The target is a TIGR01741 family protein from Bacillales.

Target sequence: METQKMGELYQKIAEHLNEVIPSQWEKIVLYAEILDDSADIYFYFTTPNNSDYLFSHYIPEHFDVSEEIYDQLLIELQELFEELKEEFKLGNQDIWTNLTLKLENTGKFSIDYNYDDVLSSELDDLQRRDVWKYQNLGILPKDEDDKEFVINYFGL

Starting minibinder: MRRRRRRKNSRLLRRLREEKNRENFFNKLPLGKEDEEYSVYRLKDGDGDIVLLILRSGNFYWLLKIKQDGNHVTGEFSPITEEEAKELKSLQ

Predicted complex (target, then binder):
Amino acid sequence: METQKMGELYQKIAEHLNEVIPSQWEKIVLYAEILDDSADIYFYFTTPNNSDYLFSHYIPEHFDVSEEIYDQLLIELQELFEELKEEFKLGNQDIWTNLTLKLENTGKFSIDYNYDDVLSSELDDLQRRDVWKYQNLGILPKDEDDKEFVINYFGL
Amino acid sequence: MRRRRRRKNSRLLRRLREEKNRENFFNKLPLGKEDEEYSVYRLKDGDGDIVLLILRSGNFYWLLKIKQDGNHVTGEFSPITEEEAKELKSLQ
């Protein structure tokens, strides 16, 4: 039961990501943060014709898709991650605060669960995203001050 | 009113999805509706567990393989034949 529920959730998340992206895609790298009073979910993806990562929140503008539809799809995705977190609670497991999901159009995926206390972080939201982007996508910020911060953070 | 707006937007997304997803594995996955069957198997692999889910949708069978190593999970969806699905079920 518990194991089947987890597998069903992974399937639903993958299917939902495939519906949110209105074009062909090859790789998805997703961040999901679920806290008691907040959630922050975003992803980057590549397409067959462009190996540069596109930010998920640019989908409405880039593909001329309704912001209302995109927002509803994100809410549904958030609900799936909330169900996933609930399964960890029911399974008497440590409770993650955030995760990174990587999905390929071949059907292969990975999830790294992270248990850090996000609210006690010395980094602000933008710094956390910039650090995550470098760590997971190899992308440095364009702003010179932000870039220098990430370079120093990783001792580069 | 909501119904009309929802239909219009759904048709656009459906059209875009059909155009973009001809070669995408995930377009053939079941949607998790009640017309799918799931079978779950747990295998020991040395120090870890491997979970296999066999999903059936109509005449198509799918395998979801999941392996957890601490905080790291890897998985793979793959198509399988009916014969392969029966063979996997016999491992119980």

All structures here were predicted, and every change in binding reflects a model's assessment of the interface rather than a measurement.

Round 1 introduced R5K, Y38F and V40A into the binder. R5 had no steady contact, while on the first strand Y38 lay against target Q4 and E8 and hydrogen bonded to Q11, and V40 rested on target T3 and Q4. The mutations made predicted binding no different. F38 lost the tyrosine's contacts and A40 only grazed Q4, but the binder shifted and K5 formed a salt bridge with target E82. New contacts from the first helix may have offset the losses. The starting design remained the current lead.

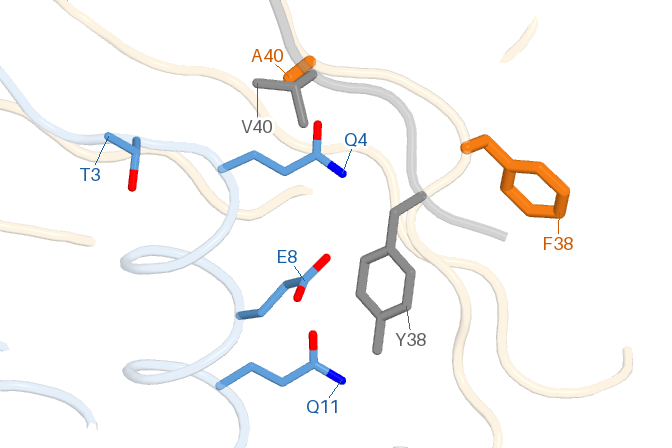
Y38F and V40A beside target T3, Q4, E8 and Q11, with old side chains gray, new ones orange and target residues blue. Here and below, any dashes link polar atoms that lie close in one sampled model; some don't hold up in repeat predictions, and the text doesn't count them.

Round 2 combined K20Q, N21T and L31K. In the first helix, K20 hydrogen bonded to the backbone of target N18 and I21, and N21 had no regular partner; L31, in a loop, brushed target E15 and E19. The variant was predicted to be on par with the current lead, which stayed. The binder moved, leaving Q20 just within reach of target T106 and neither T21 nor K31 engaged. The lysine's hydrogen bonds seemed dispensable.

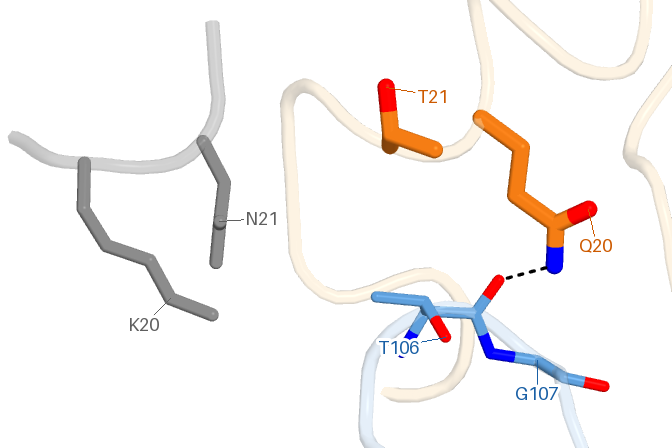
K20Q and N21T near target T106 and G107, with the old binder superposed on the new pose.

Round 3 paired L31K with D35T and Q68R. Beyond the light contacts of L31, these positions offered the target nothing, neither D35 in the loop nor Q68 on the third strand. What the mutations produced was tighter predicted binding, and all three were carried forward. R68 lay against target E2, F88 and Y113 and formed a salt bridge with E2, while T35 grazed target Q11 and K31 stayed free. Binder W62 also picked up Q11. Arginine suits a site with an acid beside aromatic rings, so it was the likeliest contributor, though it was not tested alone.

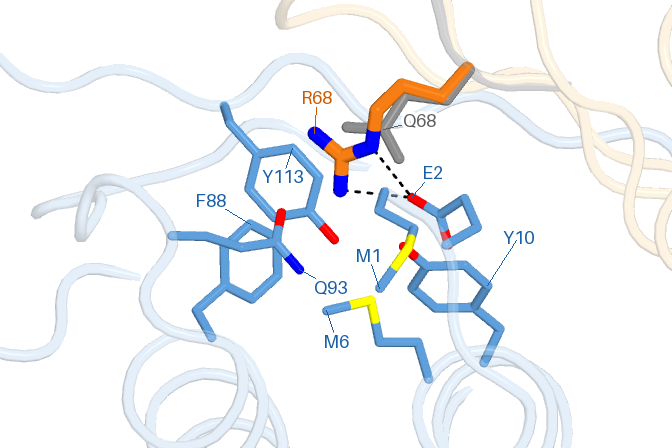
Q68R among target M1, E2, M6, Y10, F88, Q93 and Y113.

Round 4 tried R68K and F77K. R68 held the contacts just described, and F77, on the fourth strand, sat against target Q11, A14, G107 and F109, with a backbone hydrogen bond to G107. For this pair, predicted binding was lower, and neither was kept. The binder docked differently. K68 hydrogen bonded to target Q93 but lost the salt bridge and aromatic neighbors, and K77 retained only Q11 and the backbone bond. Lysine probably replaced neither the flat guanidinium group nor the nonpolar ring well.

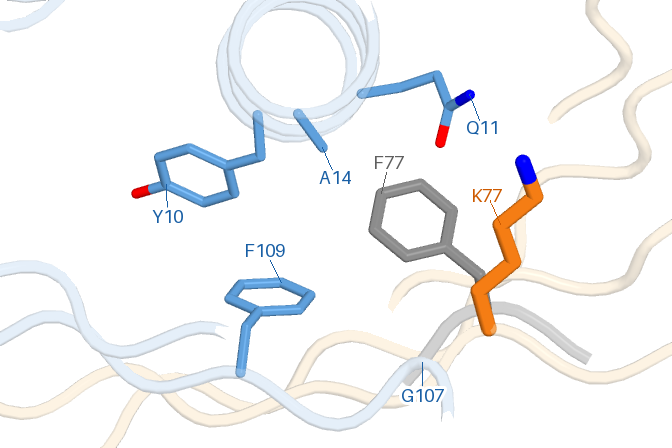
F77K with target Y10, Q11, A14, G107 and F109.

Round 5 brought I66K, R68M and H72S. I66, on the third strand, touched target E2 and Y10, R68 paired with E2, and H72 leaned on target D112 and hydrogen bonded to it. The calculations indicated that these mutations strongly disfavored complex formation, and they were dropped. M68 had no stable contact, although K66 took over the salt bridge to E2 and S72 still bonded to D112. Binder V73 lost target Y10, and binder N71 no longer leaned on target Y113. A salt bridge alone apparently could not sustain this corner, perhaps because the packing around it mattered as well.

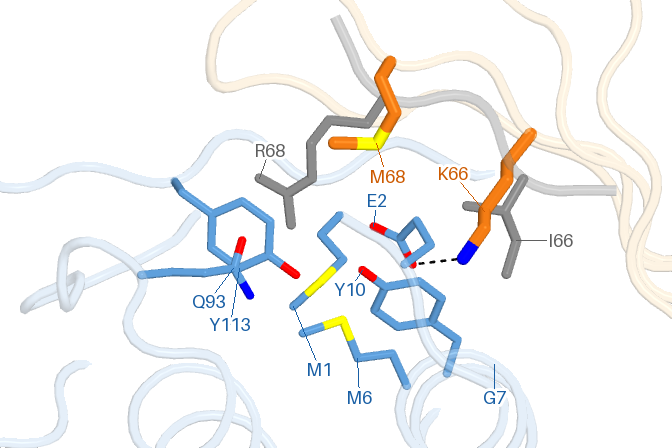
R68M and I66K with target M1, E2, M6, G7, Y10, Q93 and Y113.

Round 6 tested N21T and T74H. N21 just reached target Q24, and T74, on the fourth strand, skimmed target F109 and S110. The pair left predicted binding essentially unchanged and was not adopted. T21 was unengaged and H74 as marginal as the threonine, suggesting that side chain 74 contributed little despite its place in the strand paired with the target.

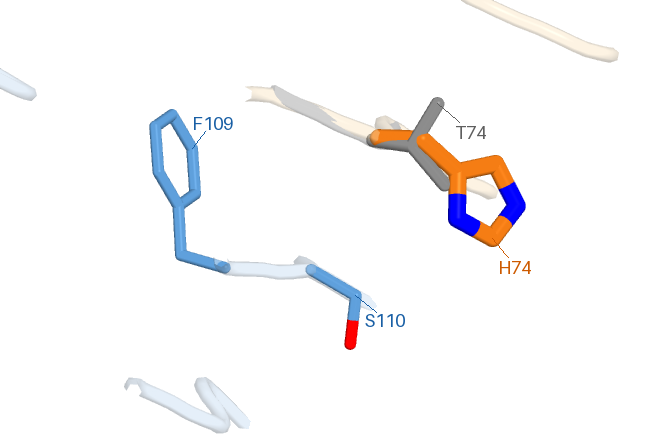
T74H next to target F109 and S110.

Round 7 made K31R and F77Y. K31 had no lasting contact, whereas F77 covered target Q11, A14, G107 and F109. The model rated this a likely poorer binder than the current lead, which stood. R31 grazed target N18. Y77 kept most of the phenylalanine's contacts but lost A14, and binder W62 lost its hydrogen bond to Q11. A hydroxyl may fit badly in this largely nonpolar patch, though a cost from K31R could not be excluded.

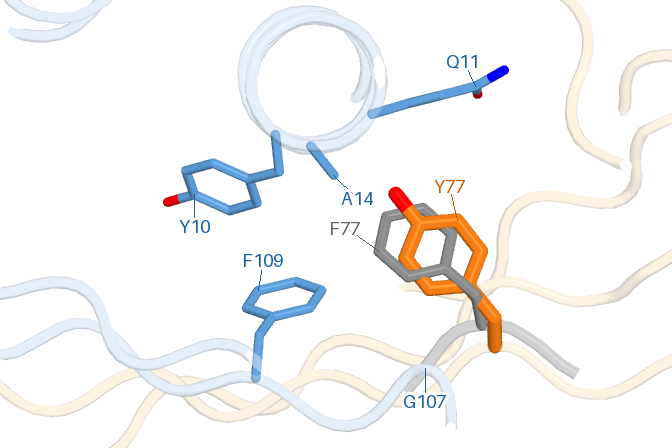
F77Y with target Y10, Q11, A14, G107 and F109.

Round 8 introduced R2S and N71G. R2 was clear of the interface, and N71, in the loop before the fourth strand, rested on target Y113 and Y115 and made a backbone hydrogen bond with Y113. The result was unaltered predicted binding, with no change of lead. S2 was likewise free, and G71 gave up the packing but kept the hydrogen bond, which was presumably the part that mattered.

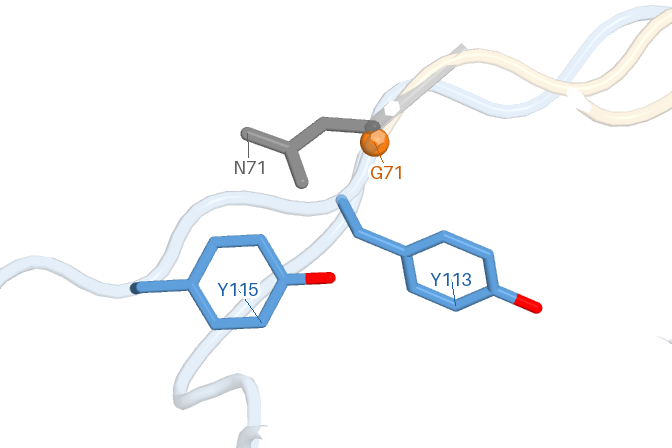
N71G beside target Y113 and Y115.

Round 9 changed the first helix with R3K and E18K, at positions with no consistent target contact. Predicted binding held steady, and neither was kept. Neither lysine found a partner, so even a charge reversal appeared to matter little away from the interface.

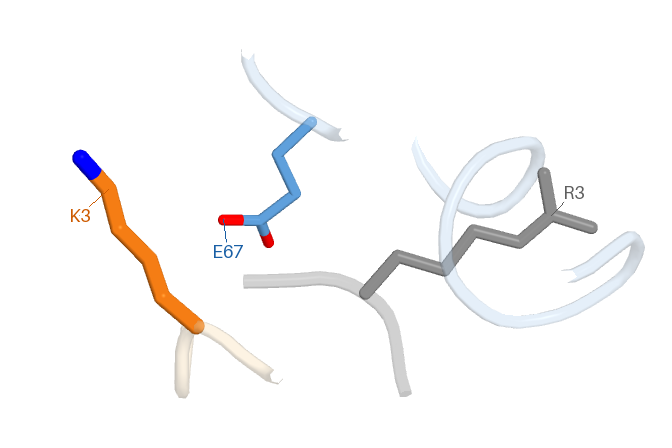
R3K and target E67, with the old binder superposed on the new pose.

Round 10 combined R3G with R42Y. R3 was unengaged, while R42, on the first strand, hydrogen bonded to the backbone of target E2. In the calculations the pair was neutral toward complex formation, and the lead stayed. G3 touched nothing, Y42 only skirted target E2, T3 and Q4, and binder R68 gained a hydrogen bond to target Q93. The bond from R42 was either minor or compensated.

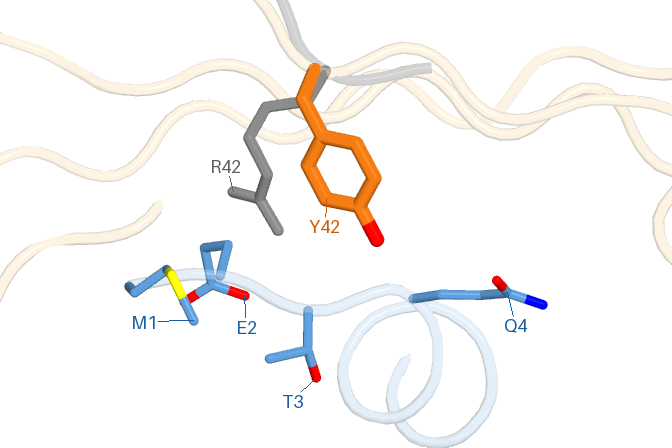
R42Y near target M1, E2, T3 and Q4.

Round 11 tried E23D and W62F. E23, in a loop, had no steady partner, and W62, on the third strand, lay against target Q11 and hydrogen bonded to it. These mutations made predicted binding stronger, and both entered the current lead. D23 lightly touched target N105 and T106. F62 still rested on Q11, while binder T35 now contacted that glutamine and supplied a hydrogen bond. The smaller ring may have made room for the threonine, but the contacts did not clearly explain the gain, since binder L53 also lost target G7 and F77 lost target A14.

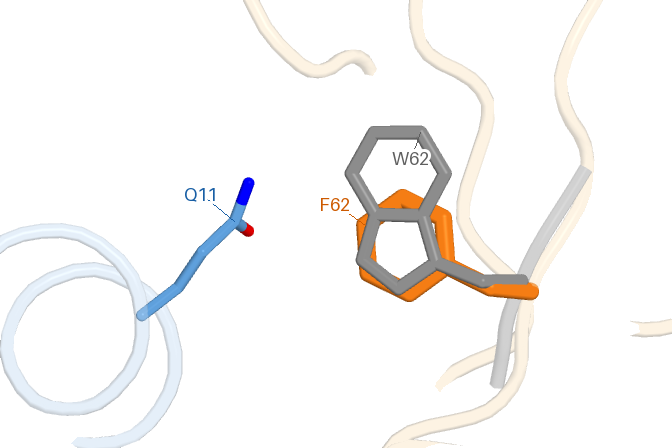
W62F beside target Q11.

Round 12 made E37V and R42N on the first strand. E37 touched target Q4 and hydrogen bonded to it, and R42 bonded to the backbone of target E2. The variant was predicted to be a better binder than the current lead and replaced it. V37 settled against target E8, and N42 made no stable contact. Nearby loops adjusted, with the hydrogen bond from binder T35 moving to target E15 and that from binder N27 to target Q24. Valine favors strands and would remove any repulsion between E37 and the acidic target helix, a plausible explanation, though R42N may have contributed.

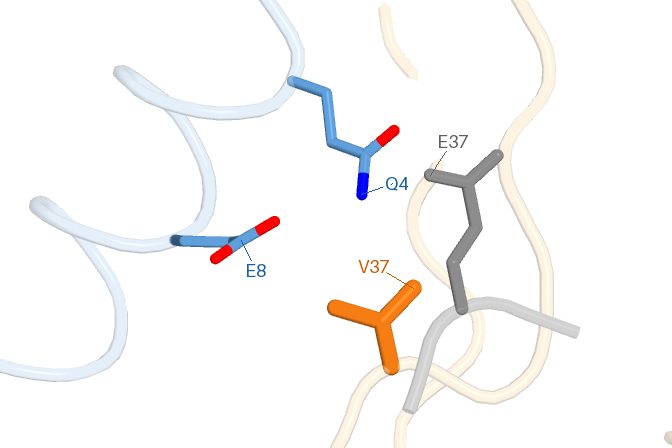
E37V with target Q4 and E8.

Round 13 tested L64Q and T74E. L64, on the third strand, sat against target G7, Q11 and F109, and T74 skimmed target F109 and S110. What came of the pair was about the same predicted binding, so it was set aside. Q64 kept touching G7 and hydrogen bonded to its backbone, perhaps making up for the lost nonpolar contact. E74 remained peripheral.

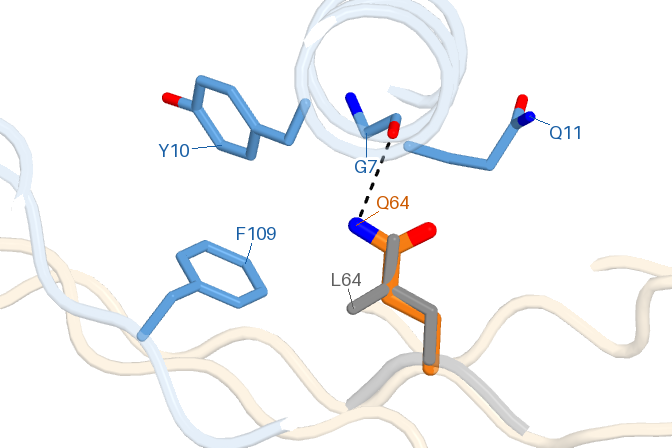
L64Q with target G7, Y10, Q11 and F109.

Round 14 put L64Q together with N71G, replacing the leucine on target G7, Q11 and F109 and the asparagine on target Y113 and Y115. For this combination, predicted binding was level with the current lead, which was retained. Q64 and G71 held only their hydrogen bonds to the backbone of G7 and Y113, respectively, and binder K20 gained a salt bridge to target E26. Polar contacts seemed able to cover the reduced packing.

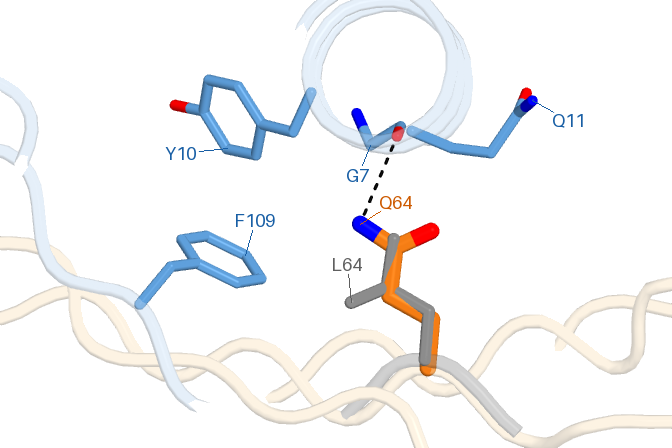
L64Q, here in the variant carrying N71G, with target G7, Y10, Q11 and F109.

Round 15 introduced V51T and L63V. V51, on the second strand, rested on target E2, and L63 had no target contact. The calculations indicated no real effect on complex formation, and neither was adopted. T51 only brushed E2, and V63 stayed unengaged. Binder R68 exchanged its hydrogen bonds to target Q93 and Y115 for contact with Y113, suggesting that it had more than one workable arrangement.

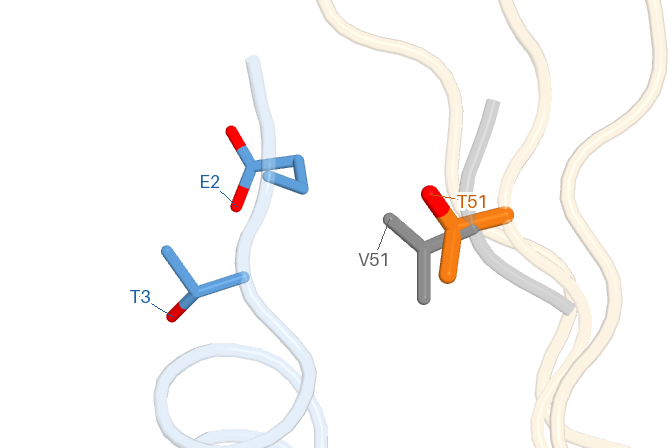
V51T near target E2 and T3.

Round 16 paired L55K with N71G. L55, on the second strand, touched target Q11, and N71 lay on target Y113 and Y115. The mutations made no appreciable difference to predicted binding and were not kept. K55 left the interface, and G71 again preserved its backbone bond. Binder T35 lost its contacts, but a salt bridge from binder K33 to target E19 and packing of binder I50 on target T3 and Q4 may have balanced this.

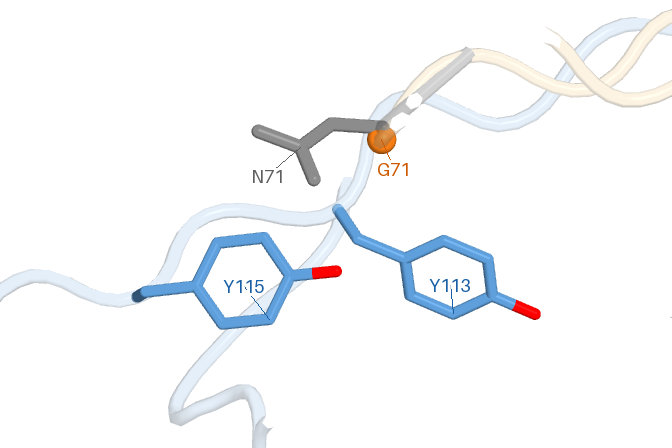
N71G, here in the variant carrying L55K, beside target Y113 and Y115.

Round 17 combined L64W and F77Q. The original residues shared target Q11 and F109, with L64 also on G7 and F77 on A14 and G107. The variant was predicted to bind more poorly than the current lead and was dropped. W64 kept Q11 and F109 but lost G7. Q77 hydrogen bonded to the backbone of target T106, giving up all the ring's packing and the backbone bond to G107. Every variant lacking F77 had scored as a weaker binder in the model, pointing to this position, although none changed it alone.

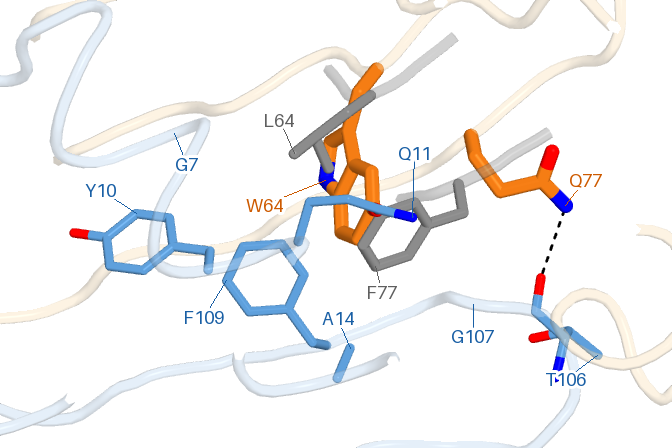
L64W and F77Q with target G7, Y10, Q11, A14, T106, G107 and F109.

The best design overall came from round 12 and carried E23D, L31K, D35T, E37V, R42N, W62F and Q68R. It was predicted to bind far better than the start, with a confidently modelled interface.

Final minibinder: MRRRRRRKNSRLLRRLREEKNRDNFFNKLPKGKETEVYSVYNLKDGDGDIVLLILRSGNFYFLLKIKRDGNHVTGEFSPITEEEAKELKSLQ

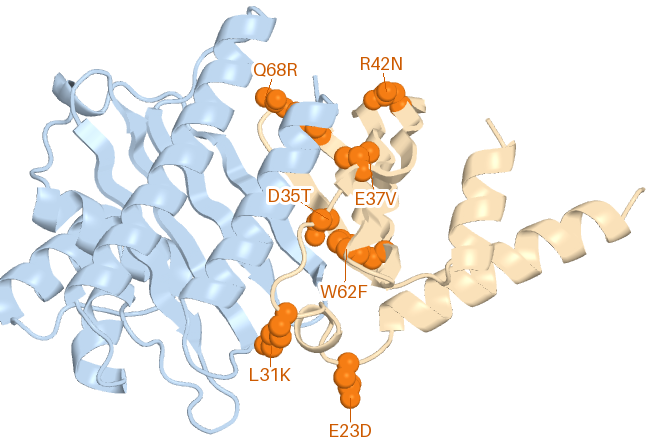
The final complex, with the target pale blue, the binder pale orange and side chains that differ from the start as orange spheres.

Taken together, the predictions favored a binder that paired a strand with the target's edge strand and covered the adjacent helix. Binder positions 71, 73, 75 and 77 made backbone hydrogen bonds to target Y113, I111, F109 and G107, and the side chains at 71 and 74 tolerated change. Nonpolar residues filled the space alongside: F77 on target A14 and F109, and I66 and V73 on target Y10. Binder F26 lay against target A14, W25 and L103, though it was never varied. Position 64 accepted leucine or a glutamine that bonded to the target backbone.

At the edges, the model preferred designs with arginine at 68, between target E2 and F88, and with uncharged T35, V37 and F62 facing the helix around target E8, Q11 and E15. The changes it argued against, always in combination with others, were lysine or methionine at 68, a charge at 66, and a charged, polar or hydroxyl-bearing replacement for F77. Mutations in the binder's first helix offered no predicted gain.